Minibinder design against an RGS domain-containing protein from Enterobius vermicularis

The target was an RGS domain-containing protein from the pinworm Enterobius vermicularis, possibly a single domain of the full protein.

Target sequence: MSRFFFLANFYWFKNQSFFSDGCLVFRDFLKTEFSVENIDFWLECEEFKKLKEGKKSTLQRARAIYKMYVEVNSPKEVNIDAEARLATNAALNDGAKRDTFSEAQSQVEQLMEKDSYSRFVRSEYFEKLLQN

The site was largely helical and hydrophobic, bringing together an aromatic-rich stretch near the target's N-terminus and residues near its C-terminus. The starting binder had 67 residues in three helices.

Starting binder: SELMDVLKAATKRELRIFLKEKESEFQYLLDKSGGNLSKKFVSAYEDFIKSIKKVLKEKIDAGDDDD

Predicted complex (target, then binder):
Amino acid sequence: MSRFFFLANFYWFKNQSFFSDGCLVFRDFLKTEFSVENIDFWLECEEFKKLKEGKKSTLQRARAIYKMYVEVNSPKEVNIDAEARLATNAALNDGAKRDTFSEAQSQVEQLMEKDSYSRFVRSEYFEKLLQN
Amino acid sequence: SELMDVLKAATKRELRIFLKEKESEFQYLLDKSGGNLSKKFVSAYEDFIKSIKKVLKEKIDAGDDDD
Repeated sequence: MSRFFFLANFYWFKNQSFFSDGCLVFRDFLKTEFSVENIDFWLECEEFKKLKEGKKSTLQRARAIYKMYVEVNSPKEVNIDAEARLATNAALNDGAKRDTFSEAQSQVEQLMEKDSYSRFVRSEYFEKLLQN
Repeated sequence: SELMDVLKAATKRELRIFLKEKESEFQYLLDKSGGNLSKKFVSAYEDFIKSIKKVLKEKIDAGDDDD
């Protein structure tokens, strides 16, 4: 349920041409709530899924994402549970396949849907997008 | 489109709940803005609601389960 709601809202919002800065405004809102790493991680995971499996560059990209967002005490550590962190690390060591970050990404989606999006819609940040 | 793929993957129950939420949200935004919403935004939101209704109707007509 929350995955569907987040994805539908996000893709609708992202695809509006008059909102060319819309993702940036949502990101700026998340900065005020100290949770911008969630959307940044989510976007990195989406780009990672587009990469060809088995390439050295794909593995290097996965390791970079892990070190920035998933590793304990990382610079932009996302709020995921230990099970998701362990699963991500195991997937890295098993060739960093397309689903490497799927569990962690799902937990981050749930956080953003439950806590952030409804507050964003009621915020002055969203209000600026509504008014020319 | 990514949005349509997501909508088509949802259940009838999810779409009904989501539709109610979007209709309420749109009414809230209309009320809060005092009618000062841009026409492009209003049209885009109406198109969003229409897309949800269209997919829901297609699932109802196909006899899909609520789960």

Binder helix 1 lay against target Phe4, Leu7, Ala8, Tyr11 and Trp12. Helix 2 ran from target Phe4 and Phe5 toward Val121, Arg122, Phe126 and Leu130, while helix 3 covered target Trp12, Phe18, Phe126 and Leu130.

All structures and effects described here came from computation, and none from experiment. Every substitution was in the binder, and each variant was built from and compared with the running best, initially the starting design.

Variant 1. Tyr45→His was predicted to leave binding about the same. In helix 3, the tyrosine had rested on target Trp12, which the smaller histidine only grazed. Binder Phe48 gained contact with target Ala8, while binder Leu37 and Ser38 lost theirs with target Leu130. The substitution was not kept.

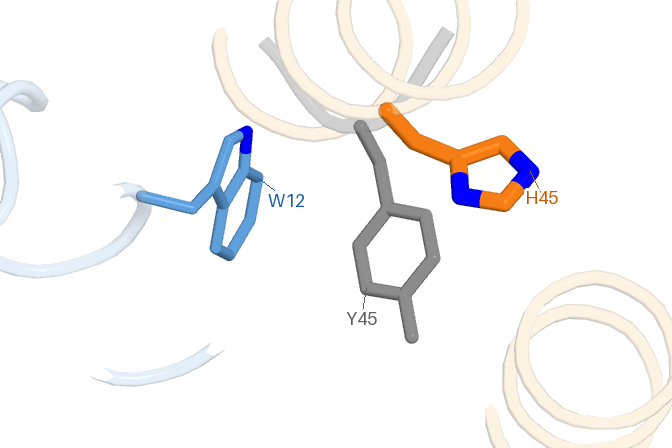
Tyr45→His beside target Trp12, with the old side chain in gray, the new one in orange and target residues in blue, as in all close-ups. Here and below, any dashes link polar atoms that lie close in one sampled model; the description keeps to bonds found in a majority of the models.

Variant 2. Glu25→Met made no appreciable difference to predicted binding. Both side chains reached from helix 2 to target Val121, so removing the charge brought no new contact. Glutamate stayed.

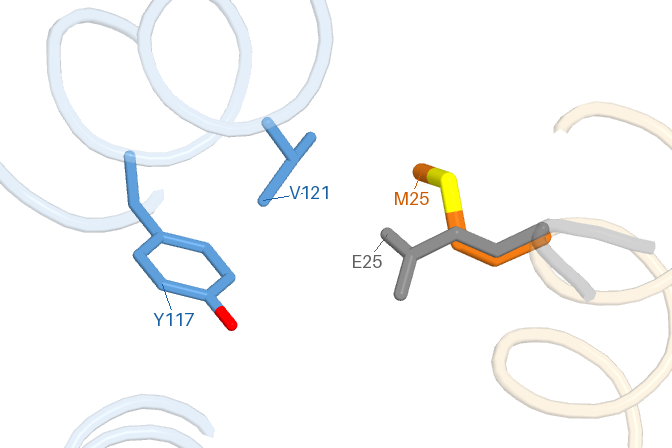
Glu25→Met with target Tyr117 and Val121.

Variant 3. With Glu2→Asp and Leu3→Gln in helix 1, the predicted stability of the complex was essentially unchanged. Aspartate still met target Tyr11, and glutamine kept target Trp12 but lost Ala8. Binder Glu14 gained a hydrogen bond to target Ser2 and contact with Phe5, while binder Ala44 lost its backbone hydrogen bond to target Trp12. Neither substitution was retained.

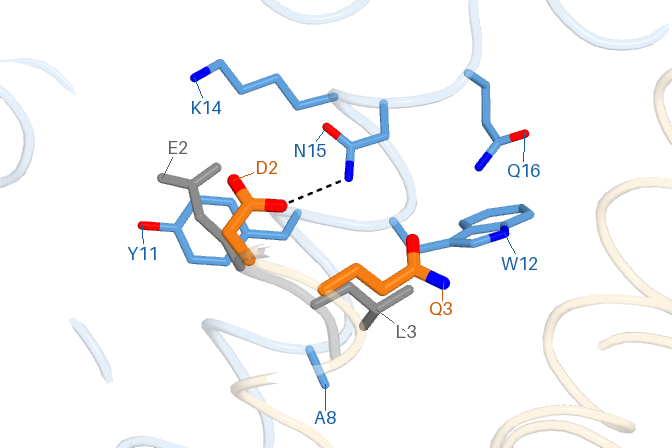
Glu2→Asp and Leu3→Gln with target Ala8, Tyr11 and Trp12.

Variant 4. Ala10→Trp and Ser38→Tyr, both in loops, were predicted to have little net effect on binding. The tryptophan lay on target Phe5 and Ala8 instead of Phe4, which also lost contact with binder Val6, Leu7 and Glu14. Position 38 traded a backbone hydrogen bond to target Leu130 for packing on target Phe18. The added bulk seemed only to exchange contacts, and the pair was dropped.

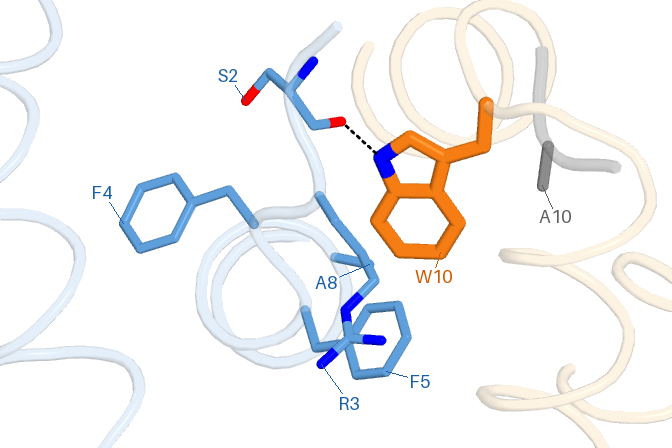
Ala10→Trp with target Phe4, Phe5 and Ala8.

Variant 5. Ala10→His with Tyr45→Ile was predicted neither to stabilize nor to destabilize the complex. Histidine met target Phe4 as alanine had, while isoleucine scarcely reached target Trp12. The neighboring changes matched those in variant 1, again suggesting that the tyrosine's packing could be spared. The running best stood.

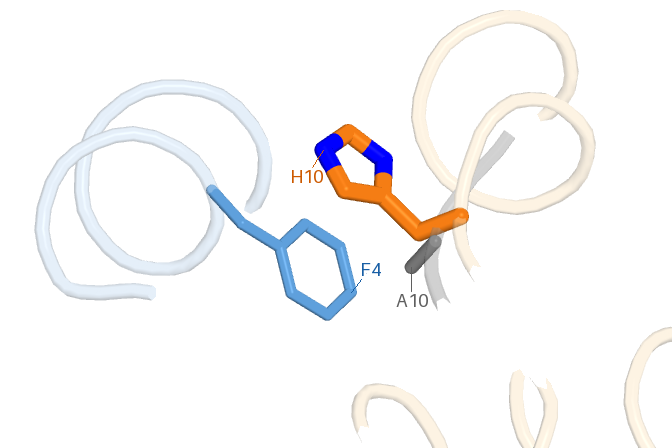
Ala10→His with target Phe4.

Variant 6. Leu3→Ile and Phe48→Ile left predicted binding roughly level. Ile3 added target Tyr11 to its contacts with Ala8 and Trp12, and Ile48 still reached target Trp12, so a branched aliphatic group could apparently stand in for the ring. Gains by binder Glu14 and Lys22 came alongside losses by binder Leu15 and Ser38. The pair was not carried forward.

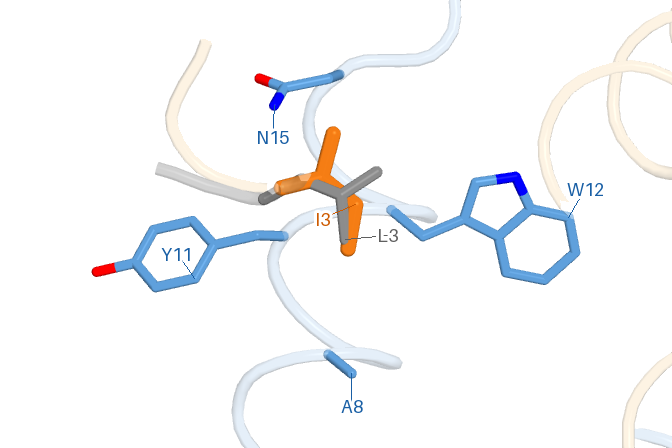
Leu3→Ile with target Ala8, Tyr11 and Trp12.

Variant 7. Glu2→Trp together with Phe18→Gln was predicted to impair binding. Binder Glu2 had touched target Tyr11, and binder Phe18 in helix 2 had sat among target Phe4, Phe5, Ala8 and Asn9. The variant could not be placed reliably on the target. A polar amide in that mostly hydrophobic patch was a plausible cause, but the tryptophan could also have been responsible. Both were discarded.

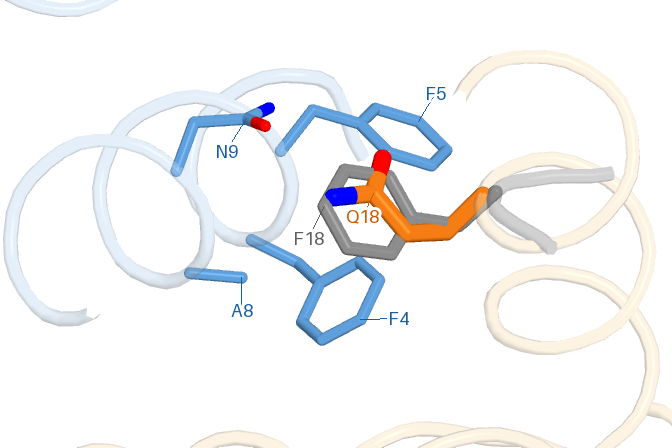
Binder Phe18→Gln with target Phe4, Phe5, Ala8 and Asn9.

Variant 8. Leu29→Ile and Phe41→Ile were predicted to improve binding. Ile29 in helix 2 kept the contacts with target Phe126 and Leu130, while Ile41 in helix 3 kept target Phe18 and Leu130 but gave up Phe126. Binder Glu14 gained a hydrogen bond to target Ser2, and binder Ser38 lost its backbone bond to target Leu130. Compact side chains may have seated the helices better, though the contacts did not clearly explain the gain. This variant became the running best.

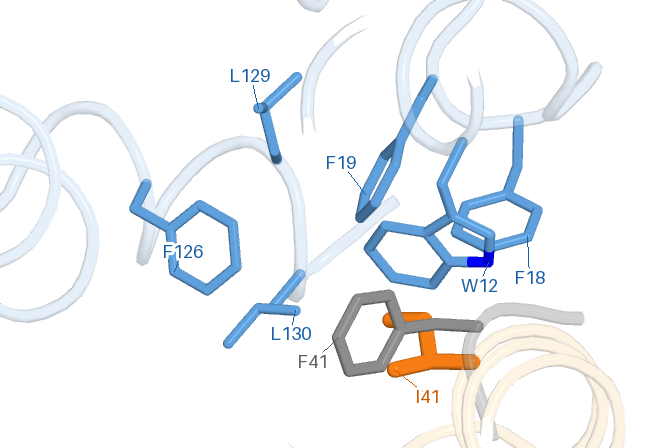
Phe41→Ile with target Phe18, Phe126 and Leu130.

Variant 9. Glu25→Gln with Ala44→Leu was predicted to destabilize the complex. In the running best, Glu25 was hydrogen-bonded to target Tyr117, whereas glutamine kept only the contact with target Val121. Leu44 in helix 3 touched target Gln16 and Phe18 but lost alanine's backbone hydrogen bond to target Trp12. The bond from binder Glu14 to target Ser2 also went. Extra packing apparently did not make up for the polar losses, and the pair was dropped.

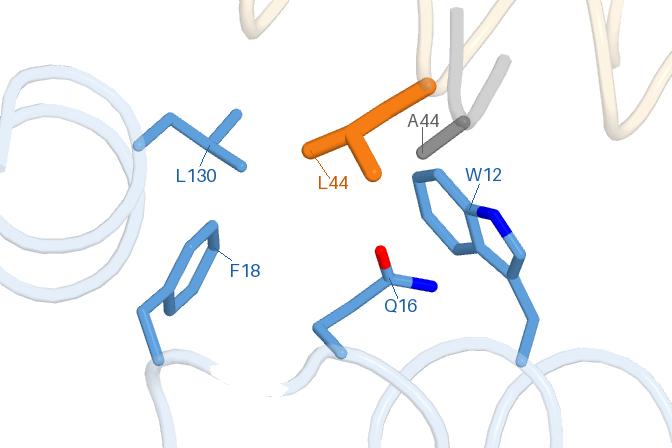
Ala44→Leu with target Trp12, Gln16 and Phe18.

Variant 10. Combining Glu2→Trp with Lys40→Phe was predicted to impair binding. The original residues had contacted target Tyr11 and Phe18, respectively, and no dependable model of the new complex emerged. Trp2 was shared with variant 7, which cast suspicion on it without isolating it. Neither was kept.

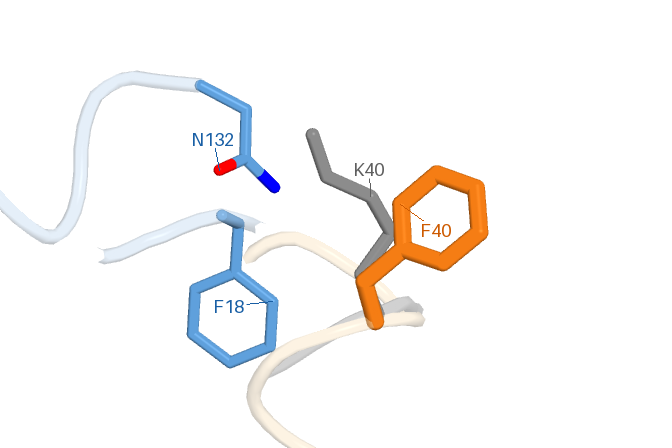
Lys40→Phe with target Phe18 and Asn132.

Variant 11. Val6→Leu and Leu7→Val in helix 1 were predicted to stabilize the complex. Leu6 held on to target Phe4, Leu7 and Tyr11 but not Ala8, and the shorter Val7 only brushed target Phe4. Binder Leu3 gained target Tyr11, while binder Glu25 lost target Val121. Shifting bulk between neighbors may have fitted the helix better to this aromatic face, although the contacts showed no obvious gain. Both were carried into the new running best.

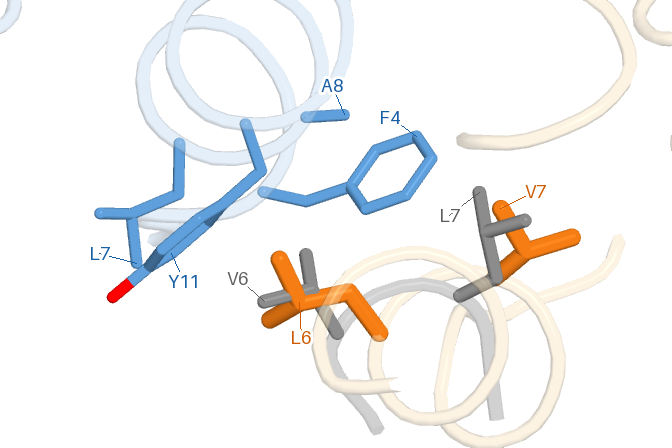
Binder Val6→Leu and Leu7→Val with target Phe4, Leu7, Ala8 and Tyr11.

Variant 12. Glu14→Ile plus Glu25→Met was predicted to impair binding severely. In helix 2, Glu14 had hydrogen-bonded to target Ser2 and lain against Phe4 and Phe5, while Glu25 had bonded to target Tyr117. The variant had no reliable bound arrangement, and neither hydrophobic replacement could be expected to reproduce those bonds. Met25 had been neutral in variant 2, but that earlier design showed no Tyr117 bond to lose. The pair was rejected.

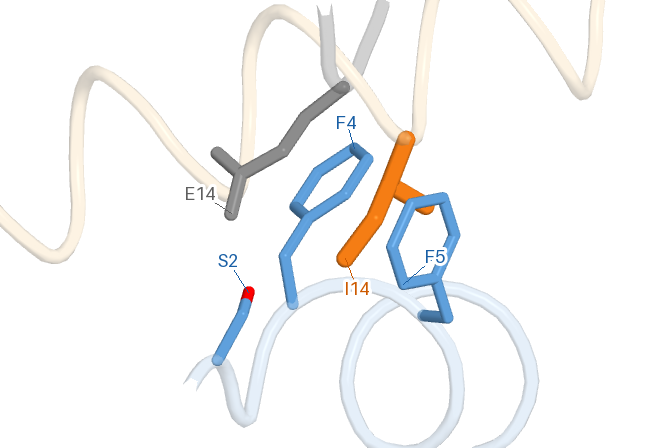
Glu14→Ile, laid onto the pose of the running best, with target Ser2, Phe4 and Phe5.

Variant 13. Ala10→Ile and Phe18→Leu were predicted to destabilize the complex. Ile10 still met target Phe4, but Leu18 reached only target Phe5 and Ala8, giving up Phe4 and Asn9. Binder Leu15 also lost target Phe4. Despite some gains elsewhere, leucine probably filled less of the space than the ring had, though its effect was not isolated. The running best was unchanged.

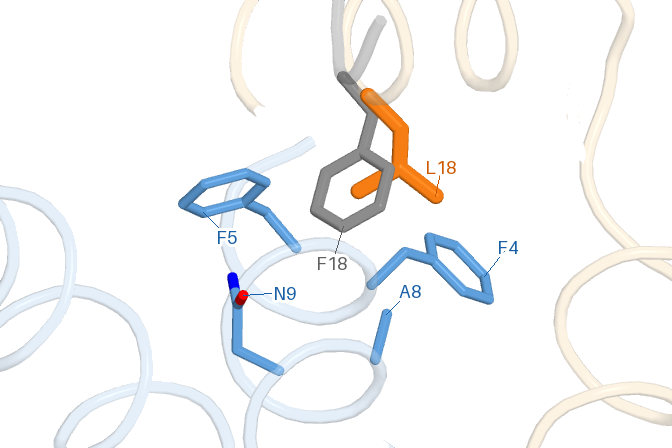
Binder Phe18→Leu with target Phe4, Phe5, Ala8 and Asn9.

Variant 14. For Glu25→Met with Phe48→Trp, the prediction was greatly impaired binding. The complex could not be modelled with confidence. Methionine removed the carboxylate that had bonded to target Tyr117, and the larger ring at position 48 may have crowded target Trp12. Either could have contributed, and neither was kept.

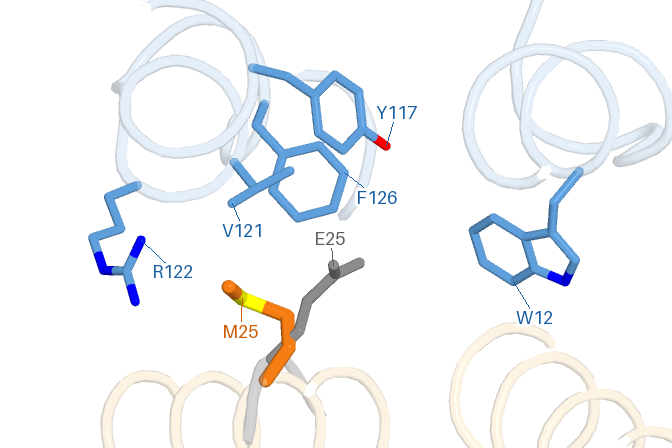
Glu25→Met with target Tyr117, Val121 and Arg122.

Variant 15. Glu58→Asp had no evident effect on predicted binding. Neither residue at this helix 3 position made lasting contact with the target, and the charge was conserved. Glutamate remained.

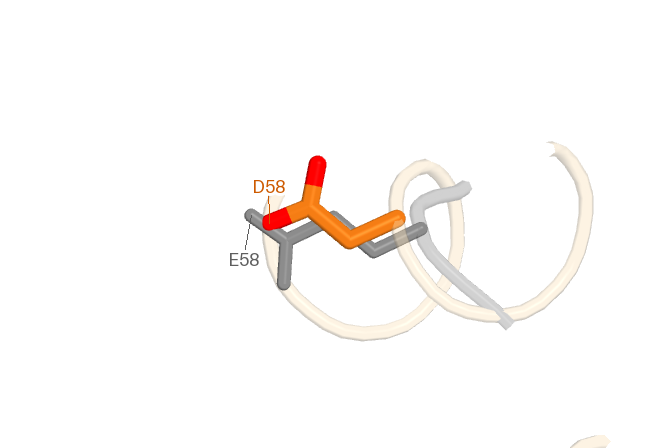
Glu58→Asp, with no target residue near enough to be drawn.

Variant 16. Glu21→Lys was predicted to improve binding greatly. The glutamate in helix 2 had sat close to the like charge of target Glu113, and lysine formed a salt bridge with that residue. Binder Val7 also settled against target Phe4. The gain belonged to this single substitution, most likely because it turned repulsion into attraction. The variant became the running best.

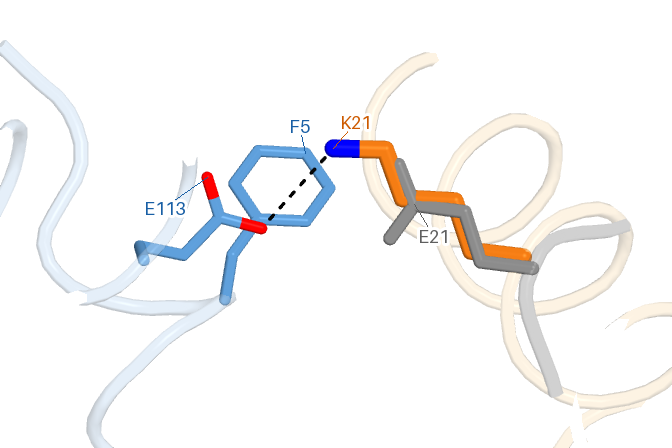
Glu21→Lys with target Phe5 and Glu113.

Variant 17. Val7→Ala and Phe48→Ala were predicted to destabilize the complex substantially. The alanines hardly reached target Phe4 and Trp12, respectively, where the larger side chains had packed. Binder Lys22 lost a hydrogen bond to target Tyr117, and binder Phe18 lost target Asn9. New hydrogen bonds to target Asn15 and Trp12 apparently could not compensate, and the pair was dropped.

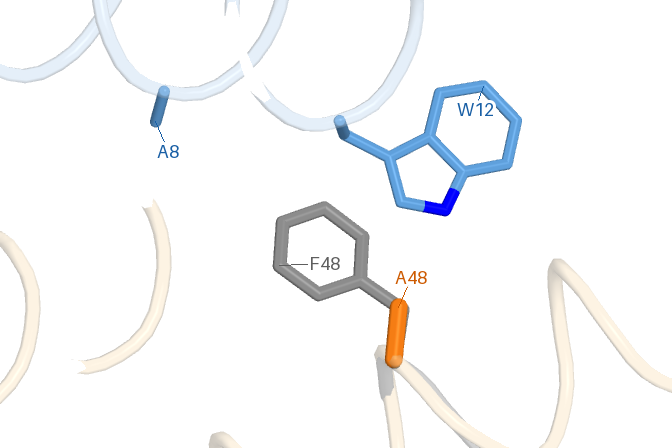
Phe48→Ala with target Ala8 and Trp12.

Variant 18. Glu14→Asp, paired with the reversion Ile41→Phe, was predicted to impair binding sharply. Aspartate kept target Ser2 and Phe5 but lost Phe4. Phe41 added target Phe19 to its contacts with Phe18 and Leu130, yet binder Lys22 and Glu25 both lost their hydrogen bonds to target Tyr117. Either substitution might have shifted helix 2, and both were discarded.

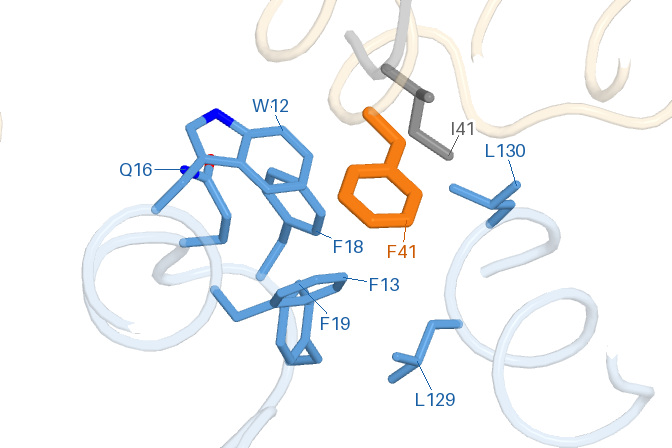
Ile41→Phe with target Phe18, Phe19 and Leu130.

Variant 19. Lys22→Phe with Lys40→Leu was predicted to destabilize the complex severely. Lys22 in helix 2 had hydrogen-bonded to target Asn9 and Tyr117, and Lys40 had lain against target Phe18. No trustworthy placement was found for the variant. Phenylalanine could not donate those bonds, a plausible explanation, although the change at position 40 may also have mattered. Neither was retained.

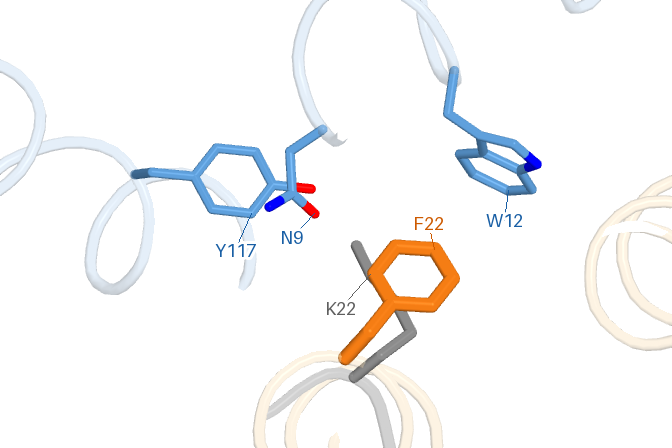
Lys22→Phe with target Asn9, Trp12 and Tyr117.

The best design overall was variant 16, which carried Val6→Leu, Leu7→Val, Glu21→Lys, Leu29→Ile and Phe41→Ile. Its interface was modelled with confidence, and it was predicted to bind far better than the starting design.

Final binder: SELMDLVKAATKRELRIFLKKKESEFQYILDKSGGNLSKKIVSAYEDFIKSIKKVLKEKIDAGDDDD

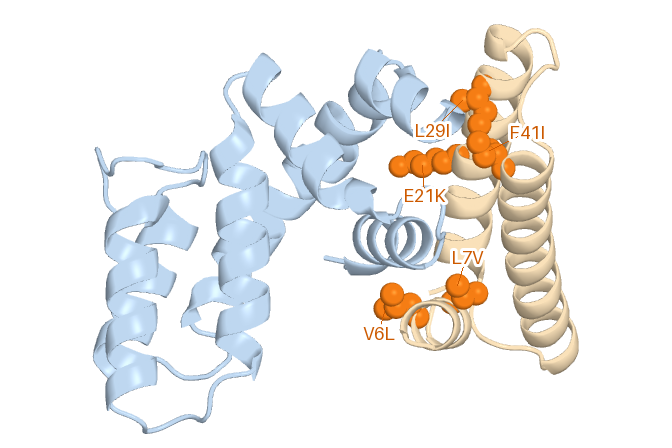
The final complex, with the target in pale blue, the binder in pale orange and side chains that differ from the start as orange spheres.

For this target, the predictions most clearly favored a positive charge at binder position 21, opposite target Glu113. They also favored keeping the other polar contacts of helix 2: glutamate at 14 for target Ser2, lysine at 22 for target Asn9 and Tyr117, and glutamate at 25 for target Tyr117. Support for these was less direct, since the unfavorable variants all held paired substitutions.

The preferred hydrophobic contacts depended on fit more than size. Binder Phe18 sat among target Phe4, Phe5 and Ala8, with binder Leu6 and Val7 along the same aromatic face. Isoleucines at 29 and 41 covered target Leu130, and Ile41 also met target Phe18. Against target Trp12, position 48 accepted phenylalanine or isoleucine, while positions 3, 10 and 45 tolerated some change.

The predictions argued against an acidic residue facing target Glu113 and against trading established hydrogen bonds for hydrophobic bulk. With the same caution about paired substitutions, they also disfavored shrinking binder Phe18, tryptophan at position 2, alanine or tryptophan at 48, and hydrophobic replacements for binder Lys40.